The binder covers a patch of an isochorismatase family protein from Nocardiopsis, where a proline-rich loop carrying an exposed tryptophan lies beside strand residues and a helix with both charged and nonpolar side chains. All structures and binding effects here are computed, not measured.

Target: MTTALLLINVQRNMLEGETPIPRAASVAPALRSLLDHARAAGAPTVHVHDDDPAGQPDAPHPHGWGPVFRVLPWEPVVRASGPDAFSGTRLASILQELGVHRLVVAGLRSEDRIAATGHAALRRGFDVVIASGAHTTTHDRTTGGAAVIEAGTEDDLSAAGAKIIDADTIHFDCSP

Starting minibinder: MKKVLTKEEMKRFIEFLIMLAKKNPKQSKEHIEDQFNYVAEKYEKDADEETKEFIKVIREIGKDDGEEFIKALEEYKKKL

Backbone model:
């Protein structure tokens, strides 16, 4: 059984700079720690990025459009245009090729791509873990409002069958 | 400035491509192509000369498939 980390929309425009999103101070280190743990365990990591049809990859993009974390050459990137990262992408086939049965989902935004992708993964038969403390939102400009959205997302996904686990306690394994 | 793949990273990428090619040859072909194209797009224009050469060599090896692709990757990895 292989556990993969699915990092959704961990891009600079939301987590870095002089006006980061309300909960960046806690969520960014949690995402770094999750990624470090997955890499140390040899677990696959898949990065989901926004597909920006207005911009080109080589166009002068705002600094915040690039990924916060360097993507390693053996870590797949999926470009999604909608909330469900499986829809219209190679995500499902990539996960099958990597032998993945369990997904740890983290990143942005809790109520949007995290929720939609988490529900889609459950419907596809994955064991789904939502990394509590490692997902948040840009929707509410207050720390309290963002935390309410995070908790609501977790409650909905838990009711649908996901496991909600504190990000700093998640284990990755490499089973043949 | 210039993007660099270290020798260790080059070897790890080759190992990843070999793993994909061995595991499910028909289904992995598109994944191998997508992964290589991502790496080439990220590095080819702005990389140092060693990384550009690496990308050029992997692209040439990618013209083979199956066991010849795997053998060529293994031989190239030994030279890095």

Each trial makes substitutions in the reference, the best binder so far.

## Trial 1: A47G

Binder loop residue A47 has no lasting target contact. True or false: A47G would favor binding?

True, the prediction improves, and A47G enters the reference. Glycine makes no steady contact either, so any benefit is probably indirect, perhaps through a more accommodating loop backbone.

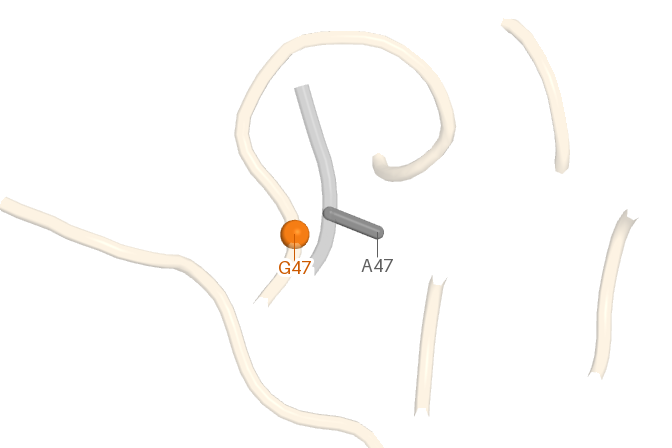
A47G, with no target residue close enough to draw; close-ups show old side chains in gray, new ones in orange and target residues in blue. Dashes in these pictures mark polar contacts in a single prediction; a bond that most other predictions lack is treated as absent in the text.

## Trial 2: F16M

F16, in the binder's first helix, rests against target W74 and L98. Could F16M cost the binder some grip?

Yes, the predicted grip loosens, so F16 stays. Methionine keeps W74 but loses L98, suggesting that a broad ring spans these nonpolar residues better than a slender chain.

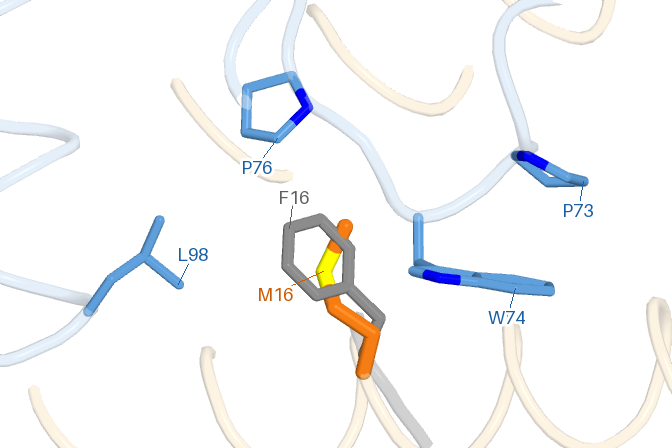
F16M beside target P73, W74, P76 and L98.

## Trial 3: L5I

Binder loop residue L5 lies against target P73. Should we expect L5I to leave binding intact, or change it?

Predicted binding changes for the better, and I5 is carried forward. Isoleucine only grazes P73, so the contacts do not explain the gain.

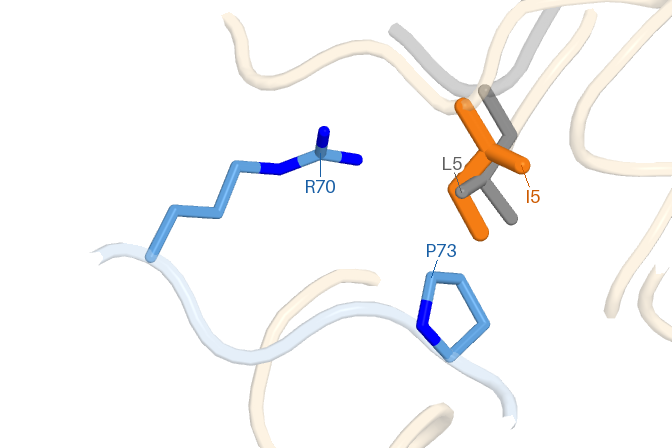
L5I near target R70 and P73.

## Trial 4: Y76L

Y76, in the binder's fourth helix, makes no steady target contact. With Y76L, would the binder hold on more firmly?

No, about as firmly in the model, and the reference is unchanged. Leucine also stays clear of the target, which probably explains the indifference.

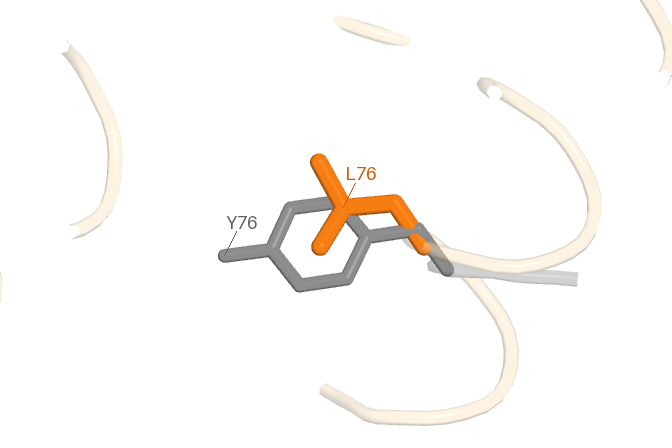
Y76L, with no target residue close enough to draw.

## Trial 5: E9D

E9, in the binder's first helix, forms a salt bridge with target R70 and touches W74. Is binding preserved, improved or reduced following E9D?

Predicted binding is sharply reduced, so E9 stays. Aspartate retains both contacts, leaving the loss without an obvious cause; its shorter reach may strain the arrangement.

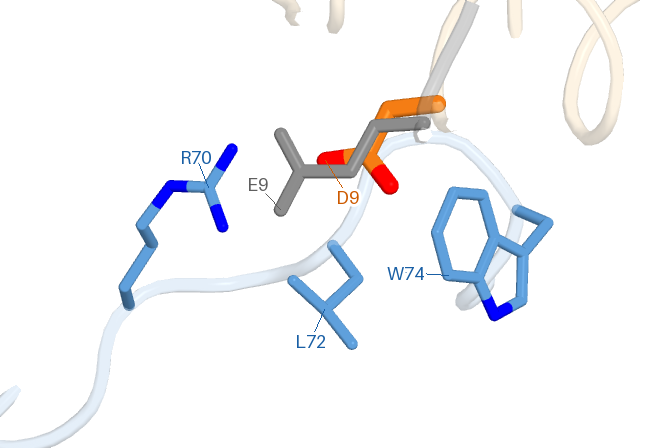
E9D with target R70, L72 and W74.

## Trial 6: I5L and R12K

Binder I5 brushes target P73, while first-helix R12 leans on target W74. Suppose we introduce I5L and R12K: what happens to binding?

Predicted binding decreases, and neither is kept. Leucine regains closer contact with P73, and lysine still meets W74. Undoing the earlier gain at position 5 could account for the decline, so lysine's own effect is uncertain.

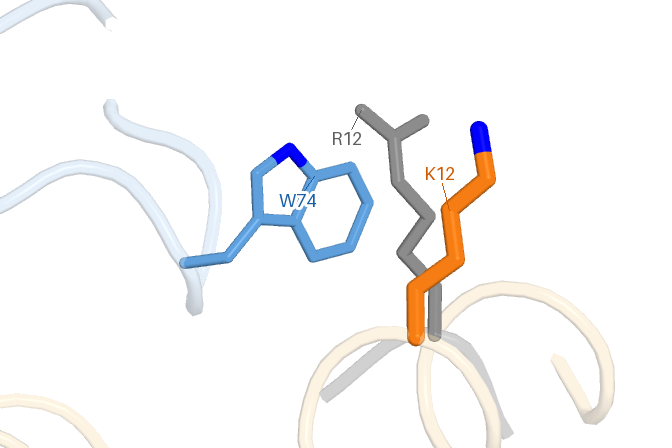
R12K beside target W74.

## Trial 7: E9F and R12Y

Binder E9 and R12 both touch target W74, and E9 pairs with target R70. True or false: E9F with R12Y would favor binding?

False; the prediction is far worse, and both are dropped. The model finds no reliable placement for this binder, so new contacts cannot be read. Phenylalanine cannot form the salt bridge, and the rings may crowd W74, but neither substitution can be singled out.

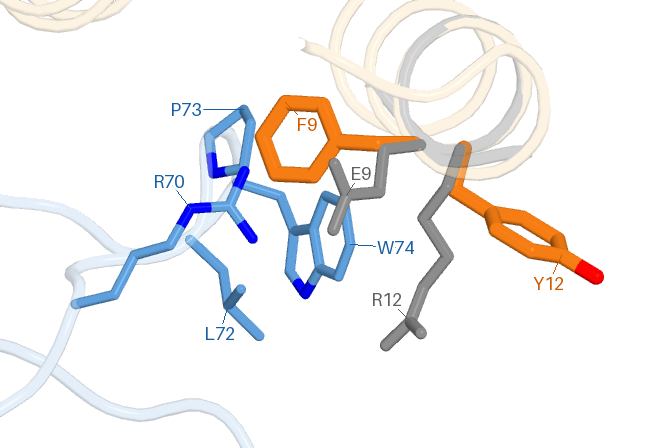
E9F and R12Y laid onto the earlier design's pose, with target R70, L72, P73 and W74.

## Trial 8: Q35E

Q35, in the binder's second helix, hydrogen-bonds to the backbone of target P73 and E75. Could Q35E weaken the binder's grip?

Yes, the modelled grip loosens greatly, so Q35 stays. Glutamate loses those bonds and instead touches target P76. A likely reason is that its carboxylate, unlike an amide, cannot donate hydrogen bonds to backbone carbonyls.

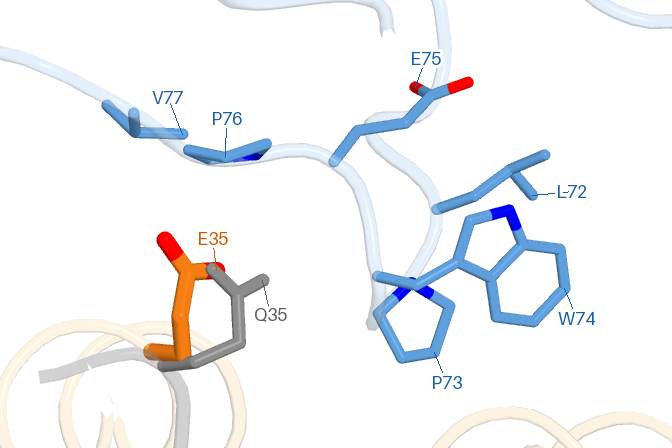
Q35E along target L72, P73, W74, E75, P76 and V77.

## Trial 9: L17F

L17, in the binder's first helix, has no lasting target contact. Should we expect L17F to change binding?

Yes, much for the worse in the prediction, so L17 stays. Phenylalanine reaches target W74, while binder I5 and L20 settle against target P73 and E97, respectively. However, binder E41 loses its salt bridge to target R79. The bulkier ring may shift the helices, outweighing the added contacts.

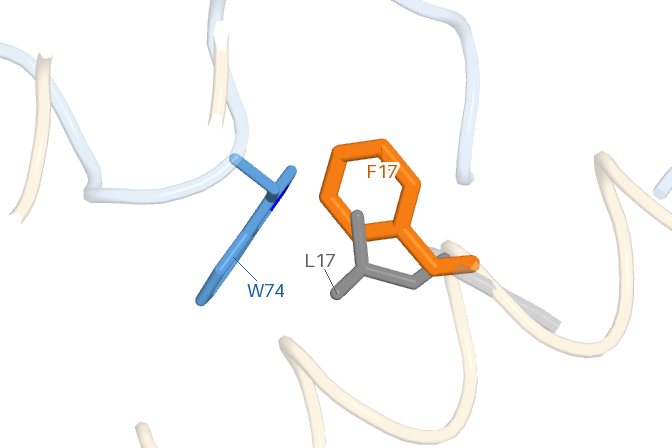
L17F near target W74, with the old binder laid onto the new pose.

## Trial 10: Y43I

Y43, in the binder's second helix, hydrogen-bonds to target R70. With Y43I, would the binder hold on more firmly?

No, far less firmly in the model, so Y43 stays. Isoleucine makes no steady target contact, probably because it lacks tyrosine's reach and hydroxyl. Binder I5 sits more fully against target P73, but the bridge from binder E41 to target R79 disappears.

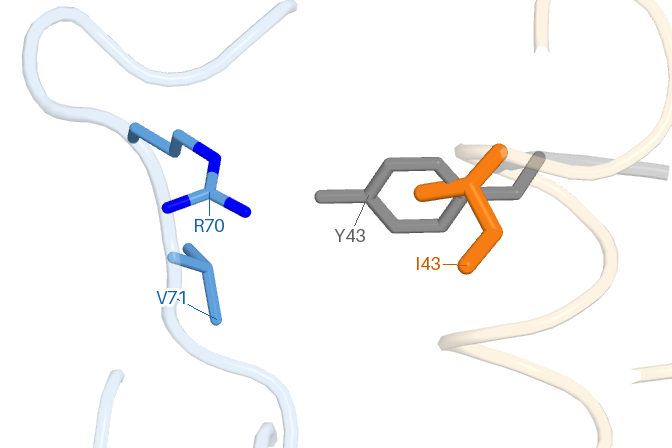
Y43I near target R70 and V71.

## Trial 11: R12I

Binder R12 lies against target W74. Is binding preserved, improved or reduced following R12I?

Predicted binding is greatly reduced, with no trustworthy docked arrangement, and R12 stays. A long, positively charged side chain may suit the tryptophan's aromatic face in a way that short, branched isoleucine cannot.

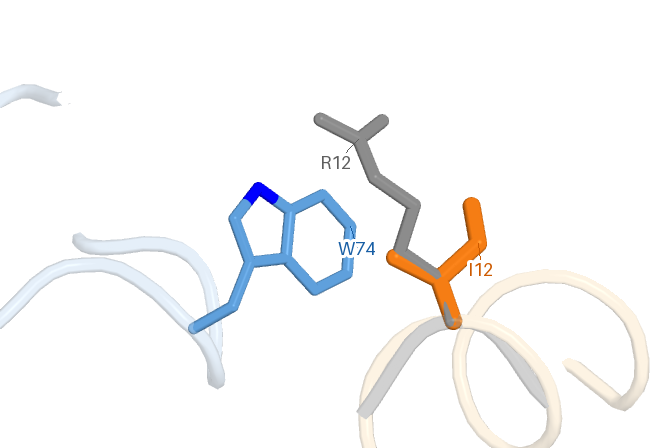
R12I laid onto the earlier design's pose, beside target W74.

## Trial 12: Q27K and Y76L

Q27, in the binder's second helix, skims target E97, while binder Y76 has no steady contact. If we introduce Q27K and Y76L, what happens to binding?

Predicted binding increases, and both enter the reference. Lysine still only skims E97, and leucine stays off the interface. Binder S28 gains a hydrogen bond to E97, binder H31 switches its bond from E97 to target S93, and binder F16 reaches target P76. Since Y76L alone made little difference, Q27K probably contributes, perhaps through attraction to E97, though it may need its partner.

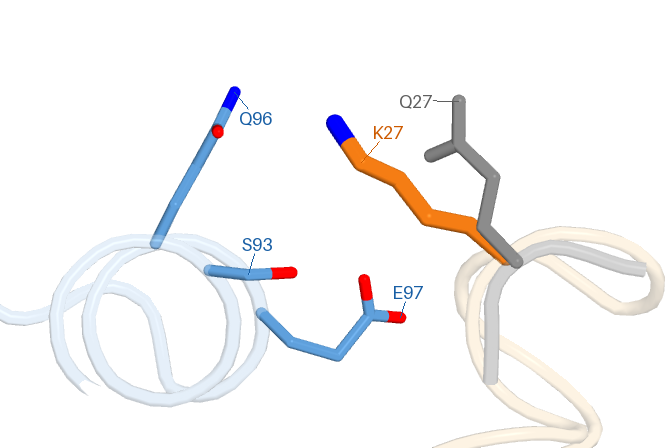
Q27K near target S93, Q96 and E97.

## Trial 13: E30D

E30, in the binder's second helix, rests on target R90 and forms a salt bridge with it. True or false: E30D would favor binding?

False; predicted binding is about the same, and E30 stays. Aspartate keeps both interactions, suggesting that either acid can reach this flexible arginine.

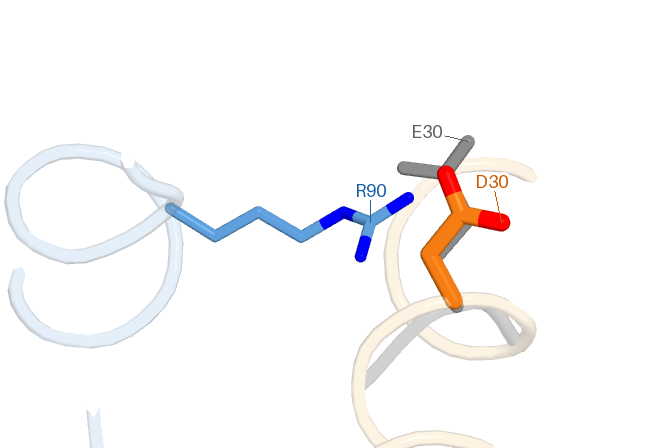
E30D beside target R90.

## Trial 14: D34Q

Binder D34, a helical turn further on, also touches target R90 and pairs with its charge. Could D34Q cost the binder some grip?

Yes, the predicted loss is large, so D34 stays. Glutamine offers R90 only a hydrogen bond, and binder H31 replaces S28 in bonding to target E97. Losing the negative charge is the likely cause, although the added length may matter too.

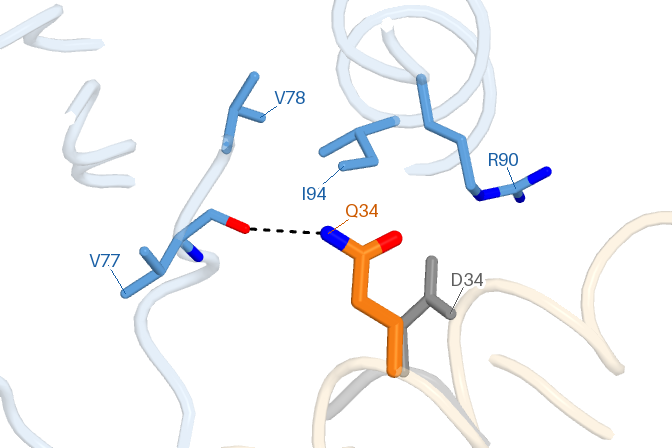
D34Q with target V77, V78, R90 and I94.

## Trial 15: E30Q and Q35R

Binder E30 pairs with target R90, and binder Q35 bonds to the backbone of target P73 and E75. Should we expect E30Q with Q35R to leave binding intact?

No, the prediction changes greatly for the worse, and neither is kept. Q30 touches R90 without a salt bridge, while R35 retains the backbone bonds. Other contacts shift: binder K23 and S28 let go of target E97, for example, as binder H31 bonds to it. The lost charge, arginine's bulk or both could be responsible.

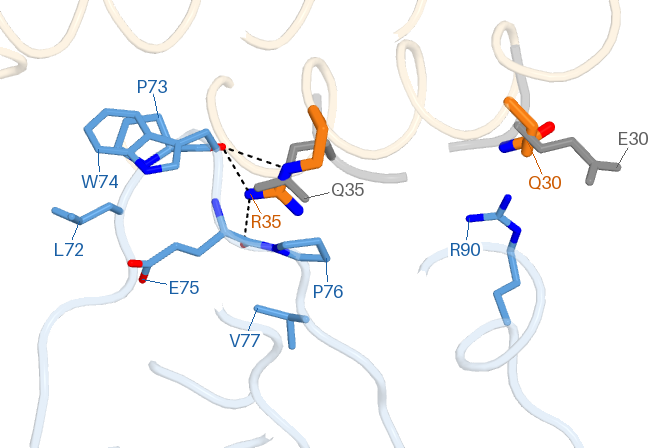
E30Q and Q35R with target L72, P73, W74, E75, P76, V77 and R90.

## What this target favors

The best design carries L5I, Q27K, A47G and Y76L. Its predicted binding is far better than the starting binder's, and its interface is modelled with confidence.

Final binder: MKKVITKEEMKRFIEFLIMLAKKNPKKSKEHIEDQFNYVAEKYEKDGDEETKEFIKVIREIGKDDGEEFIKALEELKKKL

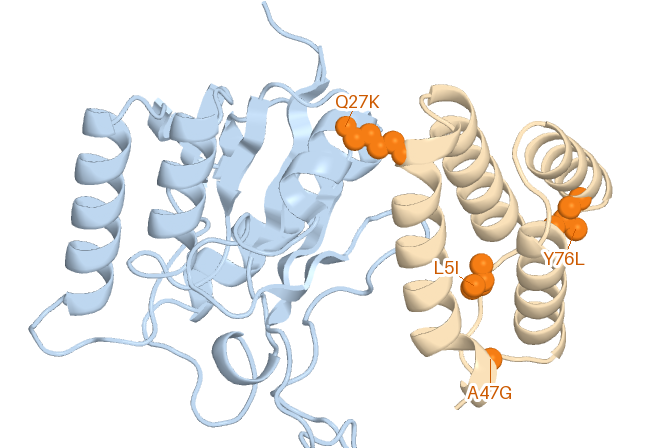
The final complex, with the target in pale blue, the binder in pale orange and side chains that differ from the start as orange spheres.

Along the target's loop, the predictions favor binder glutamate at 9 and tyrosine at 43 for target R70, arginine at 12 against W74, and phenylalanine at 16 spanning W74, P76 and L98. Binder position 35 appears to need a hydrogen-bond donor, with glutamine the best tried. Binder F13, Y38 and V39 add nonpolar contact but are untested.

On the target's helix, the predictions favor acids facing R90: aspartate at binder position 34, and either acid at 30. Binder S28 and H31 bond to target E97 and S93, respectively, with K27 nearby. Outside the main contacts, isoleucine at binder position 5 and glycine at 47 are preferred.

The predictions argue against neutralizing D34, shortening E9, placing an acid at 35, substituting isoleucine at 12 or 43, or adding a bulky ring at 17.